The target is a bacterial 8-oxo-dGTP diphosphatase from Pseudomonadota, an enzyme that clears an oxidized nucleotide before it can enter DNA.

Target sequence: MIEVVAAIIFIEDKILCLKRGYSKYDYVSFKYEFPGGKVKDNESYVDALIREIQEELSIDIIIQKKFKTITHSYSDFIVKLHSYVCKTKDFNGELYEHTDYKLLKINDLKSLNWLEADLPLIDDIITEYGD

The site includes a tyrosine-rich loop from R20 to V28, a hairpin from Y74 to V79, and nearby I2, V4, K38 and L115. A 66-residue minibinder meets it mainly through helices 1 and 4.

Starting binder: QDFKNFSQLGFDVLQQRRGKSPEELAAIFRRLLRENGLFEEAEEITPENVNGFLDEIKQDFIDAIR

All structures and binding outcomes here are computed, not measured. Every swap is in the binder, and each design is built on the running best.

Were the binder to carry K58R and I65D, how would it fare against the starting design?

Result: Likely worse, so both swaps are dropped. In helix 4, K58 forms a salt bridge with target D76, and the I65 backbone hydrogen-bonds to target K38. The variant has no reliable pose. Arginine keeps the charge, whereas aspartate may bring an unwelcome one near greasy target residues.

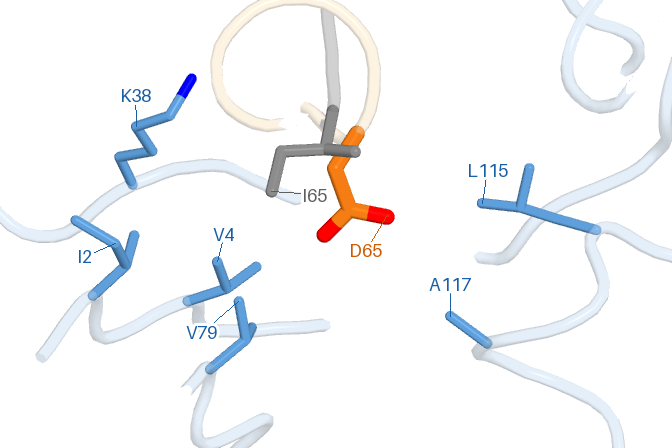
I65D near target I2, V4, K38 and L115, with the old side chain gray, the new one orange and target residues blue. In every panel, a dashed line is a polar contact in that particular model; a bond that most other predictions lack is treated as absent in the text.

Is the A64S, I65S, R66L variant a weaker or stronger partner?

Result: Stronger, the model predicts, and it becomes the running best. Terminal R66 gives up salt bridges to target E33 and D118, while L66 rests against target I2, K38 and V79, a largely nonpolar patch that plausibly suits leucine. The backbone bond to target R20 passes from position 64 to S65, which also touches target V28.

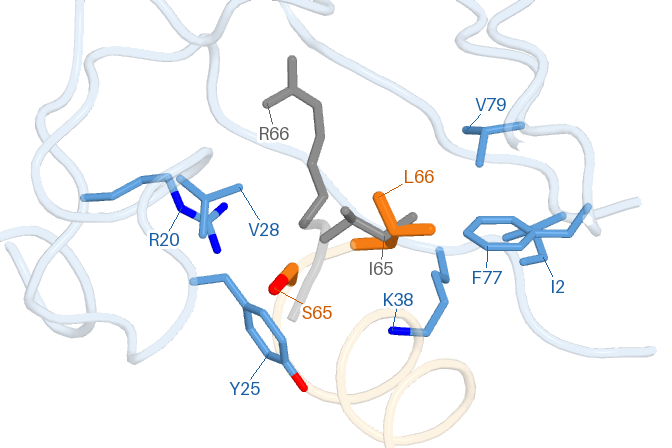
R66L and I65S with target I2, R20, V28, K38 and V79.

Do S7I and F61Y reduce how well the binder holds on?

Result: Yes, the predicted hold is reduced, and neither stays. I7 in helix 1 touches target K24 and Y25, as serine did. Y61 keeps the aromatic contacts of F61 and adds a hydrogen bond to target Y74. However, binder N5, Q8 and Q15 lose bonds to the target backbone, which may outweigh that gain.

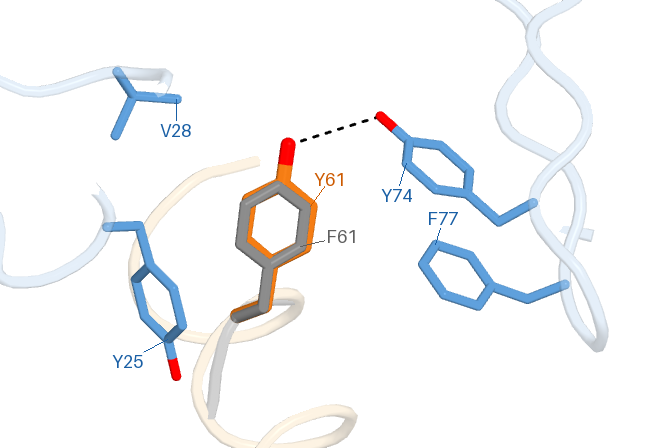
F61Y among target Y25, V28, Y74 and F77.

How do I57V, D63L and L66V change affinity?

Result: They probably lower it sharply and are discarded. In the running best, the I57 backbone bonds to target Y25, D63 grazes target K38, and L66 covers target I2 and V79. Valine might fall short of that patch, but with no dependable pose the cause stays open.

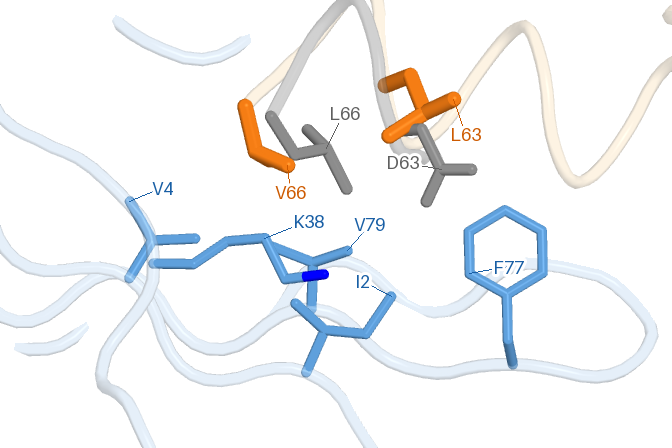
L66V and D63L near target I2, V4, K38, F77 and V79.

Could D12M, F61D and S65K cost the binder some of its grip?

Result: Yes, the modelled grip loosens greatly, and the swaps are rejected. No convincing pose emerges. Methionine cannot reproduce the hydrogen bond from D12 to target Y27, and lysine adds positive charge near target R20. Aspartate at 61 puts a charge where a ring lay among target Y25, Y74 and F77, which is probably costly.

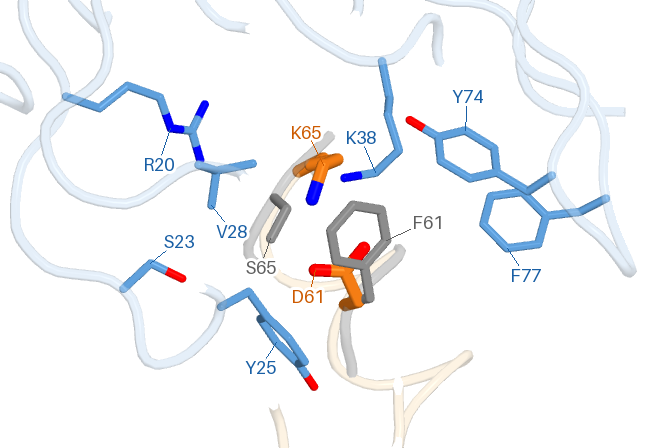
F61D and S65K laid onto the earlier pose, with target R20, Y25, Y74 and F77.

Do D2F and Q15M improve complementarity at the interface?

Result: Yes, predicted binding improves, and both carry forward. Binder position 2 makes no lasting contact either way. M15 in helix 1 gives up glutamine's bond to the target S75 backbone but still leans on target Y74, whose ring may suit a nonpolar neighbor. Binder Q8 gains a bond to the target Y27 backbone.

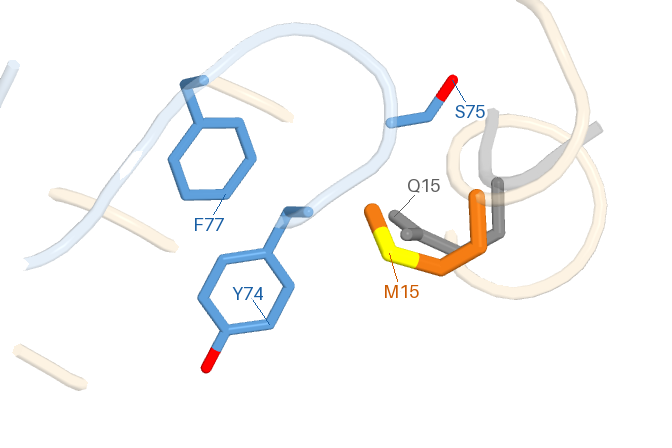
Q15M beside target Y74, S75 and F77.

Were the binder to carry F11A, how would it fare against the running best?

Result: Likely better, so A11 is kept. F11 in helix 1 touches target Y25 and Y74, while alanine reaches only Y25. Binder D12 and M15 now engage target Y27, although Q8 and I57 lose contacts. Removing the ring may let the helix settle against the loop.

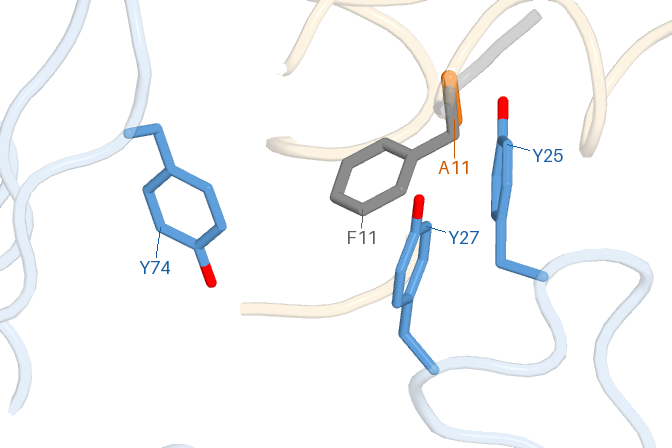
F11A with target Y25, Y27 and Y74.

Is the R18M, S65L variant a weaker or stronger partner?

Result: Stronger by prediction, making it the running best. In the loop after helix 1, M18 trades a backbone bond to target S75 for packing against S75 and D76. L65 keeps the backbone bond to target R20 and reaches target Y74 and L115, beyond serine's range. Added nonpolar contact may offset two lost backbone bonds to target K38.

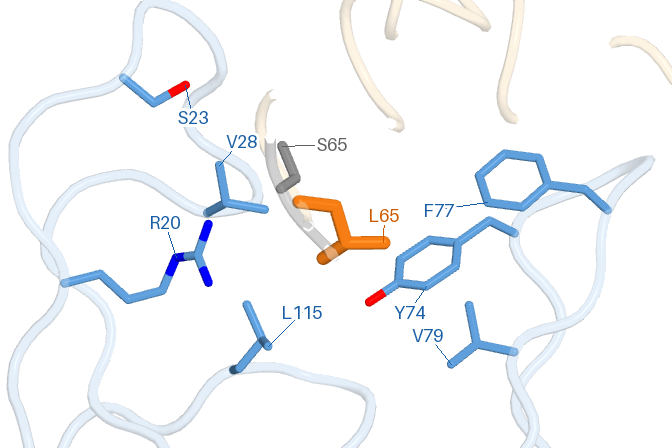
S65L with target R20, V28, Y74 and L115.

Do R17H and D60F reduce how well the binder holds on?

Result: Yes, the computed hold is greatly reduced, and both are dropped. Loop residue R17 pairs with target D76, while D60 in helix 4 pairs with target K24 and hydrogen-bonds to Y25. The variant cannot be placed reliably. Mostly neutral histidine and nonpolar phenylalanine are poor substitutes for those charges.

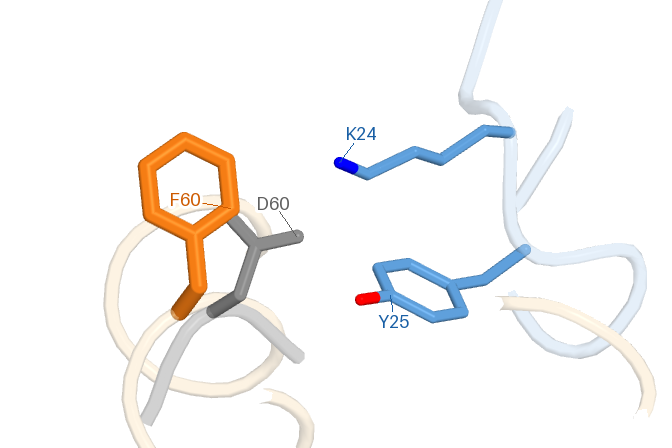
D60F laid onto the earlier pose, beside target K24 and Y25.

How do D12E and F53K change affinity?

Result: They probably lower it a great deal, so neither is retained. The longer E12 only brushes target Y27, losing aspartate's hydrogen bond, and binder A11 and M15 also leave that ring. Position 53 in helix 4 has no steady target contact, so lysine might instead disturb the binder's fold.

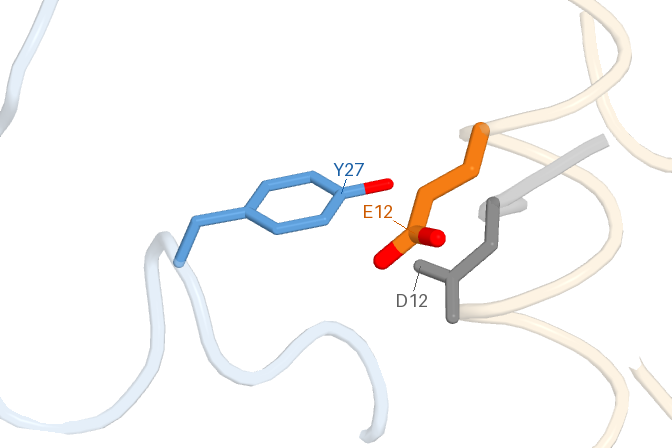
D12E beside target Y27.

Could F61V and L65V cost the binder some of its grip?

Result: Yes, the predicted grip loosens severely, and the running best stands. F61 touches target Y25, Y27, V28, Y74 and F77, and L65 reaches target Y74 and L115. No trustworthy pose remains. Valines are nonpolar too, but probably too short to fill this space, and they favor helices less.

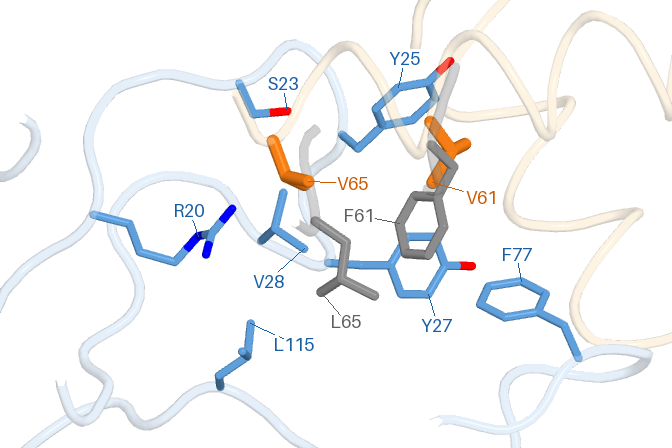
L65V and F61V laid onto the earlier pose, with target Y25, Y27, V28, F77 and L115.

Do K58H and L65V improve complementarity at the interface?

Result: No, modelled binding worsens markedly, and both are set aside. H58 still touches target F77, but its salt bridge to target D76 becomes a hydrogen bond. Binder R17 and M18 lose D76 too. V65 touches target V28 and Y74 but misses L115. Weaker charge pairing and shorter reach may both matter.

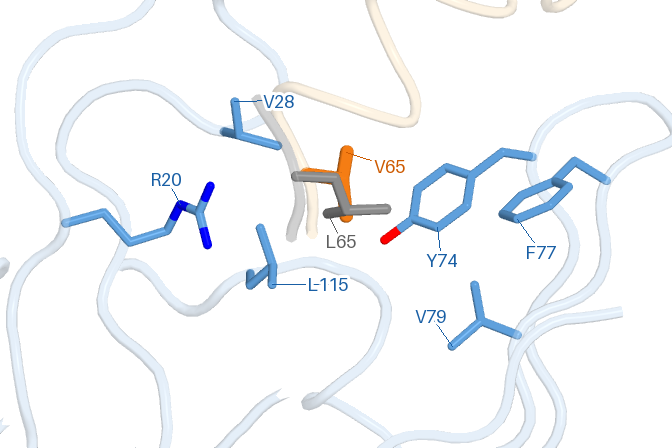
L65V with target R20, V28, Y74 and L115.

Were the binder to carry R17D and K58R, how would it fare against the running best?

Result: Likely worse, so neither is adopted. R58 preserves lysine's salt bridge to target D76 and its contact with F77. D17 loses its own bridge, and binder M18 slips off D76. The charge reversal beside an acidic target residue is the likelier cause, though it is not tested alone.

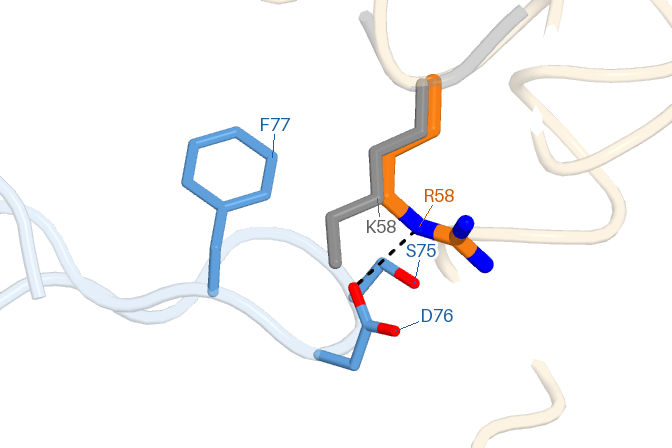
K58R with target S75, D76 and F77.

Is the R17L, F61W variant a weaker or stronger partner?

Result: Much weaker, the prediction says, and it is discarded. The model finds no secure pose. Leucine cannot replace the salt bridge from R17 to target D76, and tryptophan may be too bulky for the space F61 fills among target Y25, Y74 and F77.

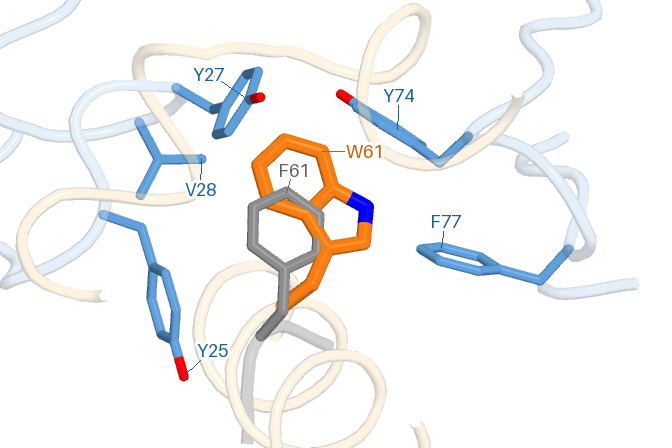
F61W laid onto the earlier pose, among target Y25, Y27, V28, Y74 and F77.

Do A11F and L65I reduce how well the binder holds on?

Result: Yes, the expected hold falls steeply, so A11 and L65 remain. F11 regains target Y74, but binder S7, Q8 and D12 lose contacts with the target's tyrosine-rich loop, consistent with crowding. I65 shifts to target Y25 and V28, giving up R20, Y74 and L115. A few gains along helix 4 apparently do not compensate.

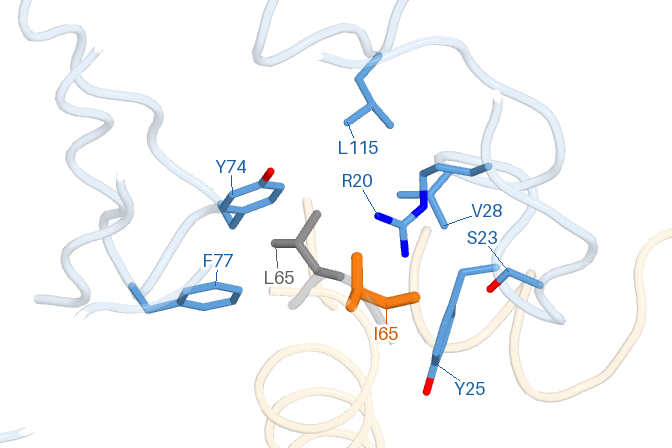
L65I with target R20, Y25, V28, Y74 and L115.

How do F3S and L14Y change affinity?

Result: They probably raise it, and both are kept. L14 in helix 1 offers only a backbone bond to target S75. Y14 retains that, lies against target S75, D76 and F77, and hydrogen-bonds to D76 and the Y74 and D76 backbones. A ring with a hydroxyl plausibly suits this partly polar turn. Position 3 makes no steady contact, but binder K4 gains a salt bridge to target D26.

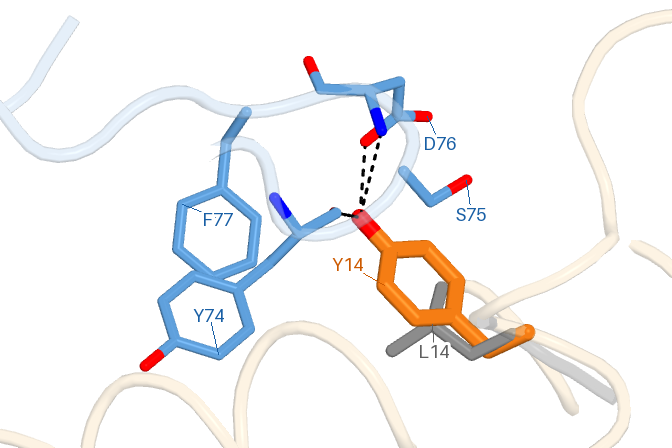
L14Y with target Y74, S75, D76 and F77.

This design is the overall best, predicted to bind far better than the start, with a confidently modelled interface.

Final binder: QFSKNFSQLGADVYMQRMGKSPEELAAIFRRLLRENGLFEEAEEITPENVNGFLDEIKQDFIDSLL

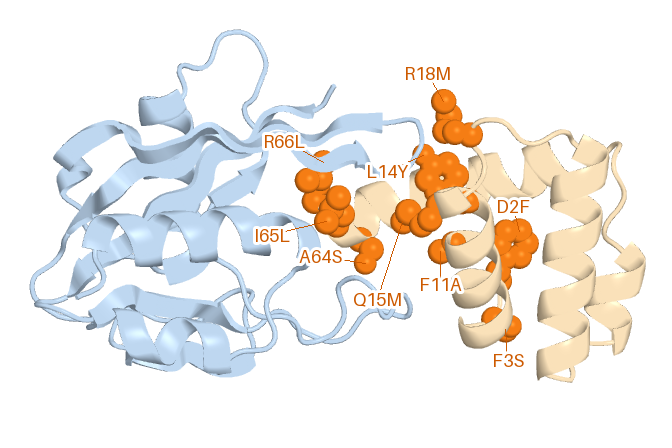
The final complex, with the target pale blue, the binder pale orange and side chains that differ from the start as orange spheres.

The predictions favor a nonpolar center: binder F61 among the target's aromatic rings, L65 reaching target Y74 and L115, and I62 and L66 against target I2. Along helix 1 they favor small A11, short D12 and nonpolar M15 around target Y27, followed at the hairpin by Y14 and M18. At the rim they favor matched charges, with binder R17 and K58 facing target D76, D60 facing target K24, and K4 facing target D26.

They argue against bulk at binder position 11, replacing F61, branching close to the backbone at 65, and removing the charges at 17, 58 or 60. Only F11A is tested alone, so the other preferences are inferred from combined swaps.